User: The site here poses a mixed chemical problem. Several helices offer greasy and aromatic side chains, which call for close nonpolar packing. Around them lie asparagines, threonines, serines and a few positive charges, which want polar partners. The target is a TipAS antibiotic-recognition domain-containing protein from Clostridium, and the binder is a nanobody. Both are numbered sequentially along these chains.

Target: MCPLLYTNTNNKEKWGDINQETSEIFKGFAELRNSDPGSEEVQELVRRWQKYITDNFYTCTNEILSGLGLMYVEDERFKENLDKNGEGTAKLMAEAIKIYCSK

Starting nanobody: QVQLVESGGGLVQAGGSLRLSCAASGYTSSIDAMGWFRQAPGKEREGVAAMSTVEPRILYADSVKGRFTISRDKGKNTVYLQMDSLKPEDTATYYCAAASVGWGGDDLWQWGQGTQVTVSS

This is the structural model for those sequences.
Amino acid sequence: MCPLLYTNTNNKEKWGDINQETSEIFKGFAELRNSDPGSEEVQELVRRWQKYITDNFYTCTNEILSGLGLMYVEDERFKENLDKNGEGTAKLMAEAIKIYCSK
Amino acid sequence: QVQLVESGGGLVQAGGSLRLSCAASGYTSSIDAMGWFRQAPGKEREGVAAMSTVEPRILYADSVKGRFTISRDKGKNTVYLQMDSLKPEDTATYYCAAASVGWGGDDLWQWGQGTQVTVSS
Repeated sequence: MCPLLYTNTNNKEKWGDINQETSEIFKGFAELRNSDPGSEEVQELVRRWQKYITDNFYTCTNEILSGLGLMYVEDERFKENLDKNGEGTAKLMAEAIKIYCSK
Repeated sequence: QVQLVESGGGLVQAGGSLRLSCAASGYTSSIDAMGWFRQAPGKEREGVAAMSTVEPRILYADSVKGRFTISRDKGKNTVYLQMDSLKPEDTATYYCAAASVGWGGDDLWQWGQGTQVTVSS
């Protein structure tokens, strides 16, 4: 069986969880939006986000991730969407990603 | 945000074929994945097939593997679902979906209006 395959009836967790991990990650960024972007808690959220993108969309190198962090605050539509999770979420993500990718 | 419009649904006999199409418009340059989900009455929406727009990465539900093929026309922002060897259990509303890593939270996947596929025995 291909490792990228999901069932549509009895593996609800895999298909239902395609959004659950992102919901948890973005709630985390929002809850910590006024915290130190370099903290272990915030940096772990960046690692989880990079892994989620790599697992579900494309290989997300640190170079690509750095570009995404800039996009999140430079493009108002992305910034507004991310800030629906809580005002300042996009800014925290951009700052945290910058730190993450500089290591 | 994007707008997604599905077409190609209909009534077909078991063993038959249908091809669904989905045209994306709006802010389509941000799309990182497109796919198809389905929902039968009284059931939760479930994944059918999805593909990355960046890498050759395709996912299928086990129940449709070998029968359904997802494909994409990059120049037209259109995704297709070729459905062969249809079974009555494939009866559902089929939704086109698109995702962007910049849409985050509950809006990561965005959905079209759906198209009905009915497979008679």

What is the evidence, and what holds the starting complex together?

Model: Models generated the interfaces, and the effects on binding are predictions scored from them; nothing here is measured. In the starting model, CDR3 covers much of the greasy surface: the binder's Val101 packs against the target's Trp49, Ile53, Phe57 and Leu68, and its Leu108 against Thr22 and Tyr52. CDR2 works a polar edge, where the side chains of Ser52, Glu55 and Arg57 hydrogen-bond to the target's backbone at Phe57, Thr59 and Thr54. This design is the first template.

User: Trial 1 is p.Trp103Phe, in CDR3. What does a smaller aromatic ring do there?

Model: The binder's Trp103 packs on the target's Phe78. With the substitution, the modelled interface holds level, so the template stays as it is. Phe103 keeps Phe78, adds packing on Asn81 and makes a backbone hydrogen bond to Asn81. A likely reading is that either aromatic ring satisfies this nonpolar spot.

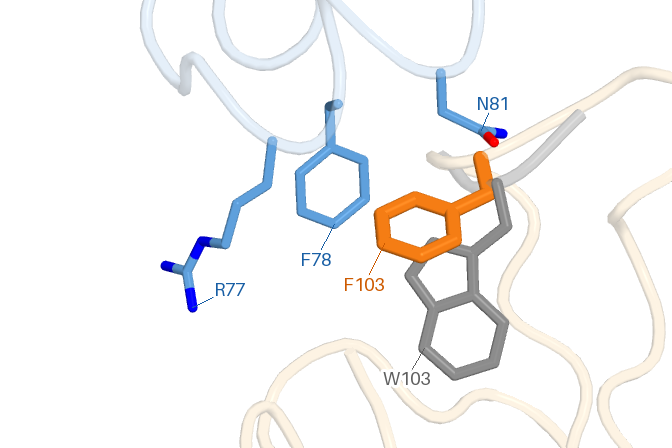
Close-up of p.Trp103Phe, with the old side chain gray, the new one orange and the target's Arg77, Phe78 and Asn81 blue. Here and below, any dashes link polar atoms that lie close in one sampled model; the text goes by what most predictions agree on, which may be fewer bonds.

User: Trial 2 combines p.Leu59Tyr in CDR2 with p.Trp103Phe and p.Gly104Pro in CDR3. What are the three old residues doing?

Model: Leu59 packs on the target's Leu4 and Tyr6, Trp103 on Phe78, and Gly104 only grazes Phe26 and Leu82. Together, the substitutions improve the modelled interface, and all three enter the template. Tyr59 makes only slight contact with Met1 and Cys2, Phe103 packs on Phe78 and Asn81, and Pro104 now packs on Phe26, Trp49 and Leu82. Proline's added nonpolar surface may help, but the trial cannot separate it from Tyr59 or from the combination. Phe103 alone made no difference in trial 1.

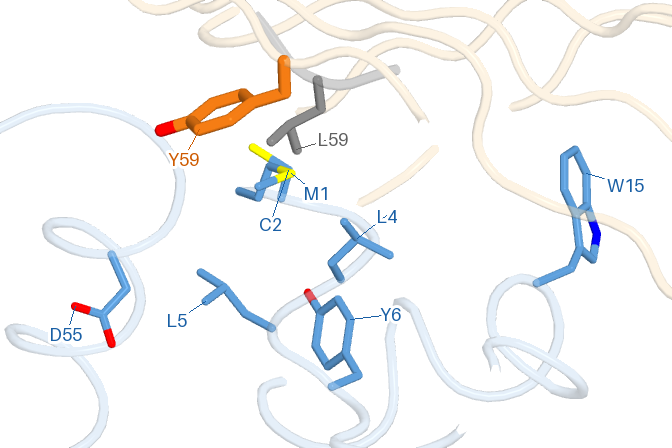
Close-up of p.Leu59Tyr beside the target's Met1, Cys2, Leu4, Leu5, Tyr6, Trp15 and Asp55.

User: Trial 3 puts p.Gly102Gln into that template. Does CDR3 have a use for a side chain here?

Model: Gly102 has none to offer and just brushes the target's Tyr72 and Phe78. The modelled interface improves with glutamine, which joins the template. Gln102 packs on Met71 and Phe78, while the neighboring Pro104 picks up packing on Tyr72. The plain inference is that a longer side chain fills space that glycine leaves empty.

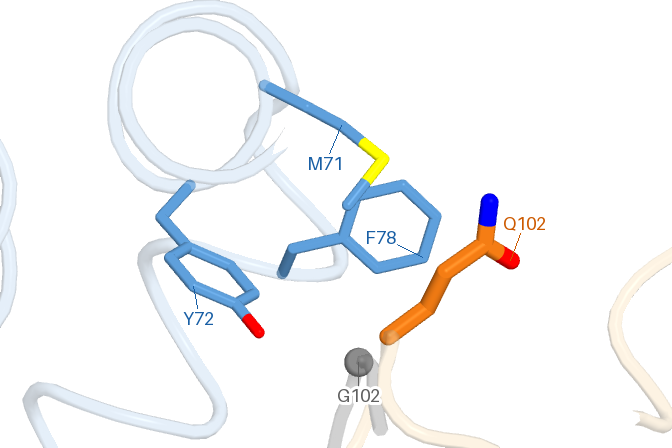
Close-up of p.Gly102Gln facing the target's Met71, Tyr72 and Phe78.

User: Trial 4 is p.Gly105Tyr, three positions along the same loop. What does this glycine contribute?

Model: Its backbone hydrogen-bonds to the target's Thr22. Replacing it makes the modelled interface deteriorate sharply, and the template keeps Gly105. Tyr105 packs on Phe26 and Asn85, but the backbone bond to Thr22 disappears, as does the hydrogen bond from the binder's Asp106 side chain to Ser23. Tyrosine is probably too bulky for the loop to keep its polar contacts.

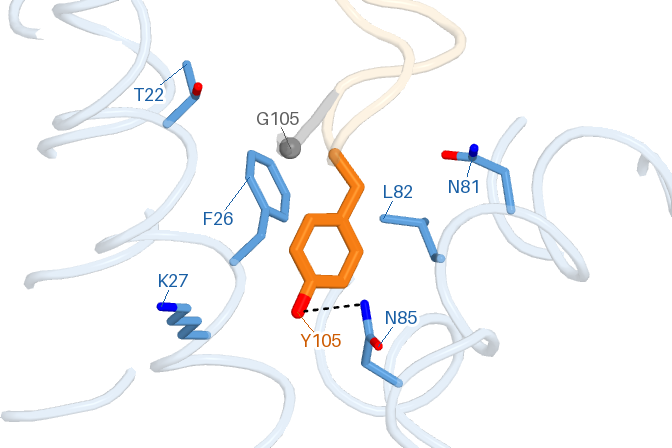
Close-up of p.Gly105Tyr near the target's Thr22, Phe26, Lys27, Asn81, Leu82 and Asn85.

User: Trial 5 makes three substitutions: p.Asp32Glu in CDR1, p.Glu55Pro in CDR2 and p.Gly105Glu in CDR3. What is at stake?

Model: Asp32 packs on the target's Phe57 and Tyr58. Glu55 packs on Tyr58, and its side chain hydrogen-bonds to the backbone of Thr59. Gly105 has its backbone bond to Thr22. The modelled interface deteriorates severely, so none of the three is kept. The model does not place the new side chains reliably enough to list their contacts. Proline cannot replace glutamate's side-chain hydrogen bond, which may contribute, but the blame cannot be divided among the three.

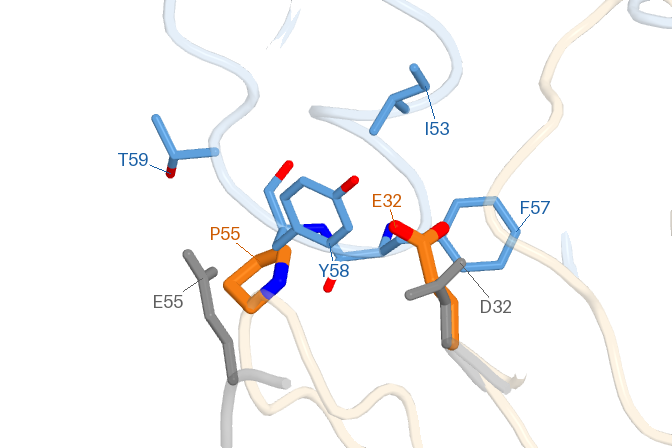
Close-up of p.Glu55Pro and p.Asp32Glu, laid onto the earlier design's pose, with the target's Ile53, Phe57, Tyr58 and Thr59.

User: Trial 6 is p.Leu108Arg in CDR3. Can a long, charged side chain work where leucine sits?

Model: Leu108 packs on the target's Thr22, Tyr52 and Phe57. With arginine, the modelled interface becomes far worse, and Leu108 remains in the template. Arg108 packs on and hydrogen-bonds to Thr22 but loses both aromatic partners. Elsewhere, Gly105 loses its backbone bond to Thr22. A positive charge is likely a poor substitute for leucine in a largely nonpolar pocket.

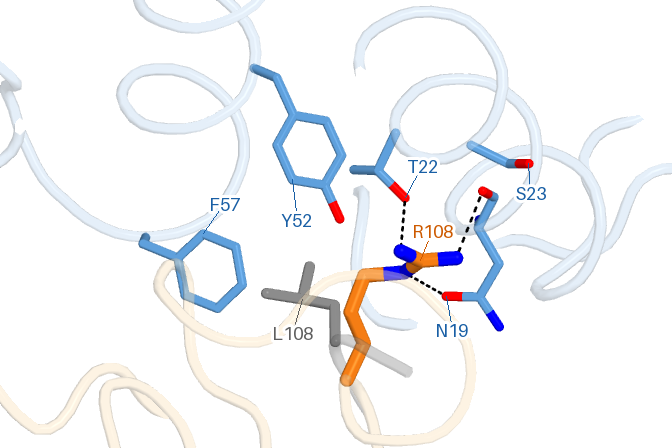
Close-up of p.Leu108Arg among the target's Asn19, Thr22, Ser23, Tyr52 and Phe57.

User: Trial 7 turns to CDR1 with p.Tyr27Leu. What does the tyrosine hold?

Model: It packs on the target's Arg77 and Phe78 and hydrogen-bonds to Arg77. Even so, the modelled interface improves when it is replaced, and Leu27 enters the template. The local contacts do not explain this, since Leu27 merely grazes Arg77. Farther away, the binder's Trp109 gains packing on Phe57 and a backbone hydrogen bond to Asn19, which may be part of the answer.

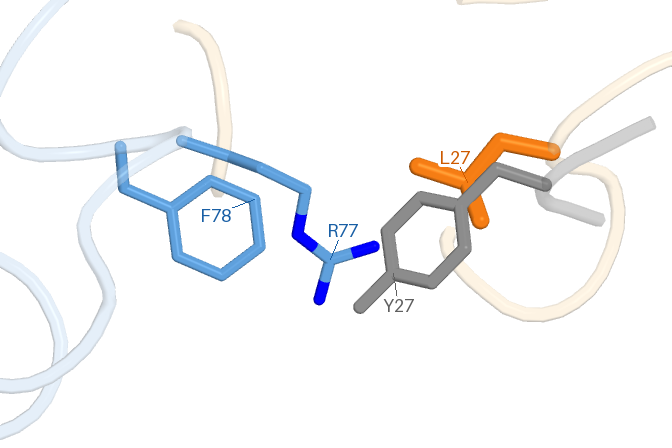
Close-up of p.Tyr27Leu by the target's Arg77 and Phe78.

User: Trial 8 is p.Arg57Thr in CDR2. How much does the arginine do?

Model: Its side chain hydrogen-bonds to the backbone of the target's Thr54 and to Thr59, and it packs on Tyr58. The modelled interface deteriorates with threonine, so Arg57 stays. Thr57 keeps none of those contacts and only skims Met1. Threonine is polar too, but probably too short to do arginine's work.

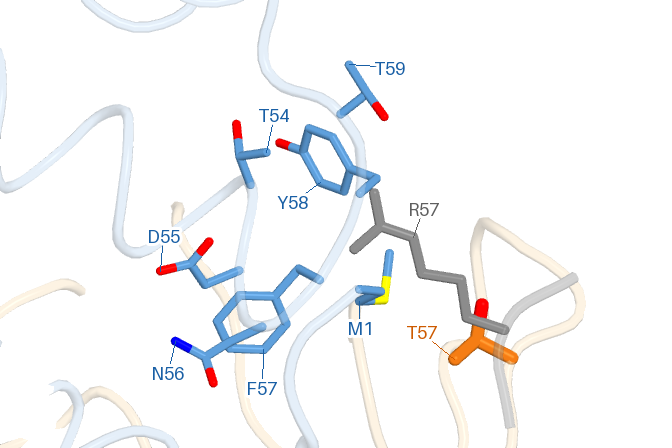
Close-up of p.Arg57Thr near the target's Met1, Thr54, Asp55, Asn56, Phe57, Tyr58 and Thr59.

User: Trial 9 is p.Pro104Leu, exchanging one nonpolar CDR3 residue for another. Is greasiness enough?

Model: Pro104 packs on the target's Phe26, Trp49, Tyr72 and Leu82. The modelled interface deteriorates greatly with leucine, and the template retains proline. Leu104 touches the same four residues and even adds a backbone-to-backbone hydrogen bond with Leu82. Yet the binder shifts in its pose, and Gly105 and Asp106 lose their hydrogen bonds to Thr22, Asn19 and Ser23. Leucine's different shape may disturb the loop, so nonpolar character alone does not seem to be enough.

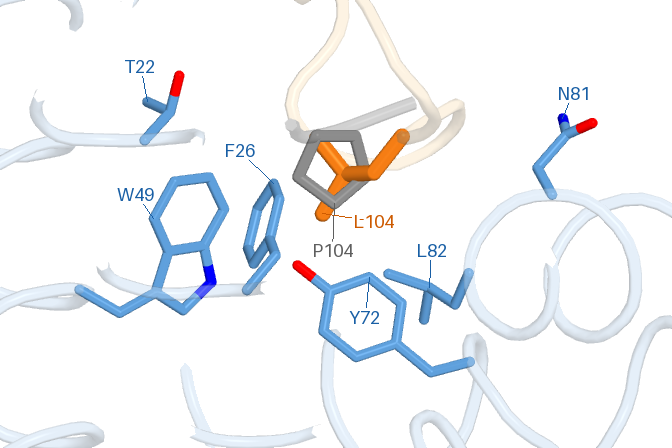
Close-up of p.Pro104Leu with the target's Thr22, Phe26, Trp49, Tyr72, Asn81 and Leu82.

User: Trial 10 is p.Trp109Thr, near the end of CDR3. What does the tryptophan reach?

Model: It packs on the target's Leu4, Ile18, Asn19 and Phe57, hydrogen-bonds through its side chain to Tyr52 and through its backbone to Asn19. Without it, the modelled interface deteriorates, and Trp109 is kept. Thr109 has no lasting contact with the target, and Asp106 also loses its backbone bond to Asn19. The small side chain presumably gives up too much aromatic surface.

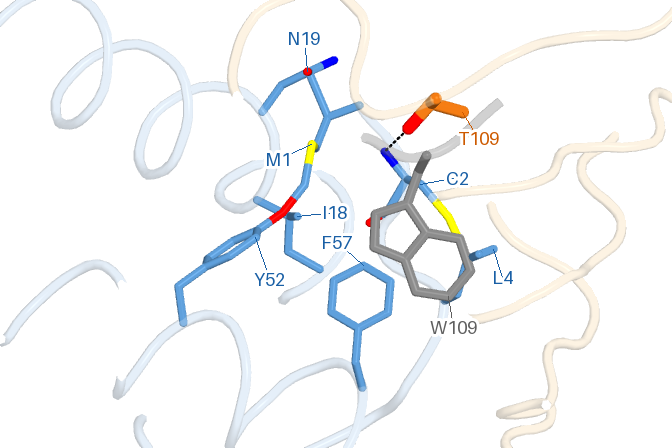
Close-up of p.Trp109Thr around the target's Met1, Cys2, Leu4, Ile18, Asn19, Tyr52 and Phe57.

User: Trial 11 is p.Asp107Val, also in CDR3. Does this acid matter to the interface?

Model: By direct contact it seems minor, since Asp107 only brushes the target's Asn19. Nevertheless, the modelled interface deteriorates drastically, and the template keeps the aspartate. Val107 makes no stable contact, while Gly105 loses its bond to Thr22 and Asp106 its bonds to Asn19 and Ser23. Replacing a charged residue with a nonpolar one may upset the loop, though the contacts do not show how.

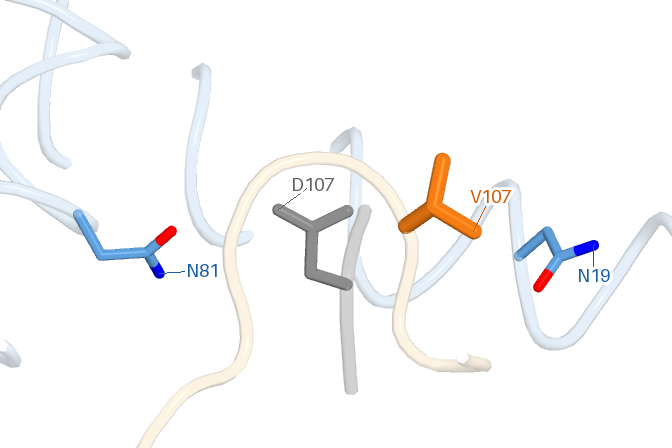
Close-up of p.Asp107Val near the target's Asn19 and Asn81.

User: Trial 12 returns to CDR2 with p.Arg57Leu. Could packing replace the hydrogen bonds?

Model: Arg57 still has its bonds to the Thr54 backbone and to Thr59, plus packing on Tyr58. The modelled interface deteriorates again, so arginine stays. Leu57 does find nonpolar company, packing on Leu4 and Phe57, but it cannot hydrogen-bond through its side chain. Together with the threonine result, this suggests that both reach and polarity count here.

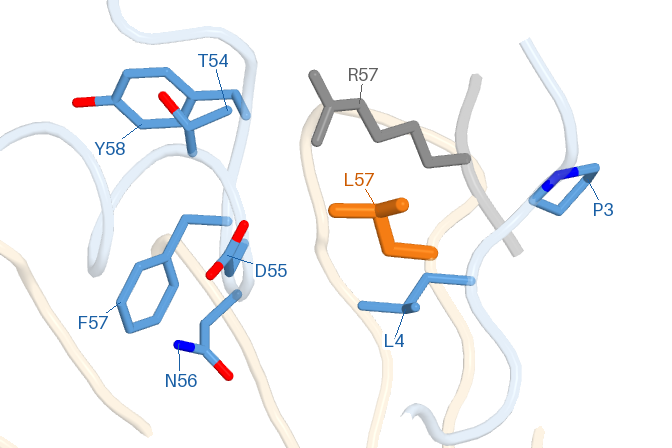
Close-up of p.Arg57Leu beside the target's Pro3, Leu4, Thr54, Asp55, Asn56, Phe57 and Tyr58.

User: Trial 13 is p.Ala33Trp in CDR1. What happens when a tiny residue becomes the largest one?

Model: Ala33 packs on the target's Phe57. The modelled interface becomes much worse with tryptophan, and alanine is retained. Trp33 gains contacts of its own, packing on Cys2, Pro3 and Phe57 and hydrogen-bonding to the Phe57 backbone. But the pose moves, and the binder's Ser52 and Arg57 lose their bonds to the backbone of Phe57 and Thr54. The likely problem is bulk, which pushes neighboring contacts out of place.

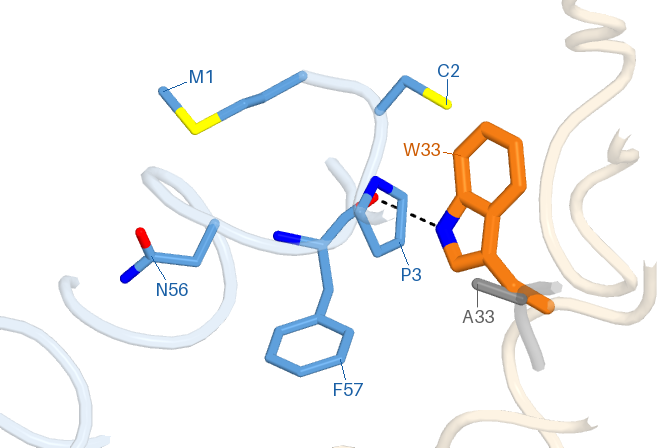
Close-up of p.Ala33Trp against the target's Met1, Cys2, Pro3, Asn56 and Phe57.

User: Trial 14 is p.Val101Ile, a small enlargement in CDR3. What surrounds this valine?

Model: It packs on the target's Trp49, Ile53, Phe57 and Leu68, with a backbone hydrogen bond to Tyr72. The modelled interface is essentially unchanged by the substitution, and the template keeps valine. Ile101 reproduces every one of those contacts. The two side chains are similar in size and equally nonpolar, which probably makes them interchangeable here.

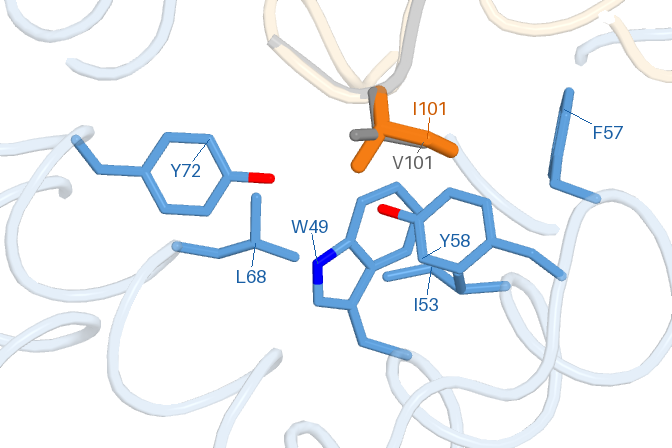
Close-up of p.Val101Ile within the target's Trp49, Ile53, Phe57, Tyr58, Leu68 and Tyr72.

User: Trial 15 is p.Gln102Leu, revisiting the position filled in trial 3. Does the polar end of glutamine earn its place?

Model: Gln102 packs on the target's Met71 and Phe78. The modelled interface improves with leucine, which replaces glutamine in the template. Leu102 packs on the same two residues, so the contact list alone does not separate them. A nonpolar side chain may simply suit methionine and phenylalanine better.

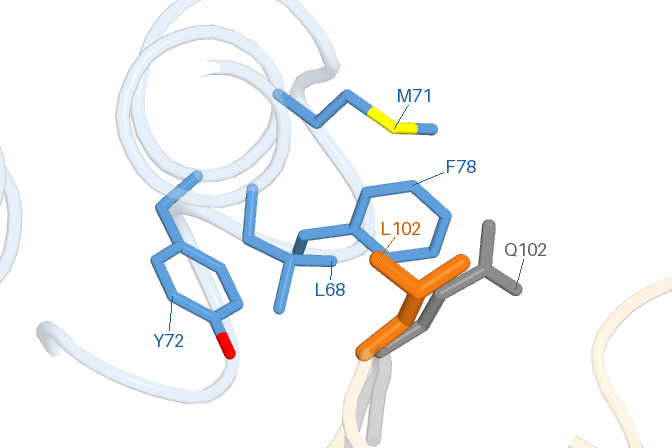
Close-up of p.Gln102Leu by the target's Leu68, Met71, Tyr72 and Phe78.

User: Trial 16 is p.Pro104Tyr. Can an aromatic ring take over from this proline?

Model: Pro104 packs on the target's Phe26, Trp49, Tyr72 and Leu82, and its backbone hydrogen-bonds to Asn81. The modelled interface deteriorates heavily with tyrosine, so proline stays. Tyr104 packs only on Asn81, and the backbone bonds from Gly105 to Thr22 and from Asp106 to Asn19 vanish. The larger ring probably does not fit the space that proline fills.

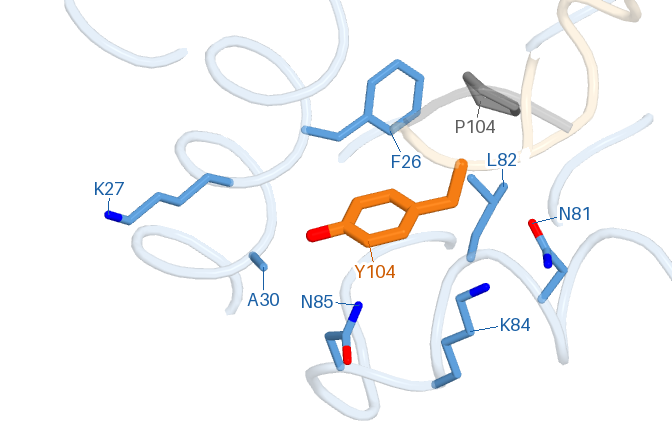
Close-up of p.Pro104Tyr near the target's Phe26, Lys27, Ala30, Asn81, Leu82, Lys84 and Asn85.

User: Which design stands at the end, and what does this target want from a binder?

Model: The best design is the template from trial 15, carrying Leu27, Tyr59, Leu102, Phe103 and Pro104. Its modelled interface is far better than that of the starting nanobody.

Final nanobody: QVQLVESGGGLVQAGGSLRLSCAASGLTSSIDAMGWFRQAPGKEREGVAAMSTVEPRIYYADSVKGRFTISRDKGKNTVYLQMDSLKPEDTATYYCAAASVLFPGDDLWQWGQGTQVTVSS

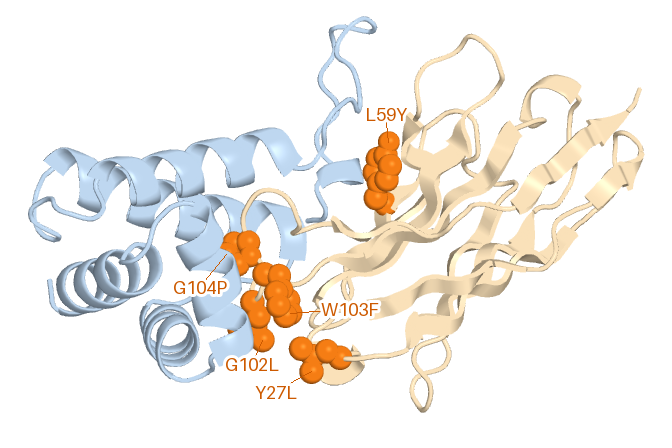
The whole final complex, with the target pale blue, the binder pale orange and the side chains that differ from the start shown as orange spheres.

User: And the lessons, position by position?

Model: The predictions favor a nonpolar CDR3 core. Position 101 accepts valine or isoleucine, 102 prefers leucine to glutamine and glutamine to glycine, and 103 takes either phenylalanine or tryptophan. Position 104 favors proline over leucine or tyrosine, though its advantage over glycine was seen only in a combination. Leu108 and Trp109 should keep their nonpolar and aromatic surfaces; arginine at 108 and threonine at 109 both cost the interface.

Polar contacts complete the site. Arg57 needs its length and hydrogen bonding, and Asp107 is best left acidic; in the final model it forms a salt bridge with the target's Lys84. Gly105 should stay small, given the tyrosine result; glutamate there was tried only alongside other changes. Ala33 should also stay small, at least in preference to tryptophan.

Some doubt remains. Leucine beats tyrosine at 27 without a clear local reason, Tyr59 has no isolated test, and Asp32 and Glu55 were changed only together with Gly105. Above all, the predictions warn against judging a substitution by its own new contacts: Trp33 and Leu104 both make plenty, yet the surrounding hydrogen bonds are lost.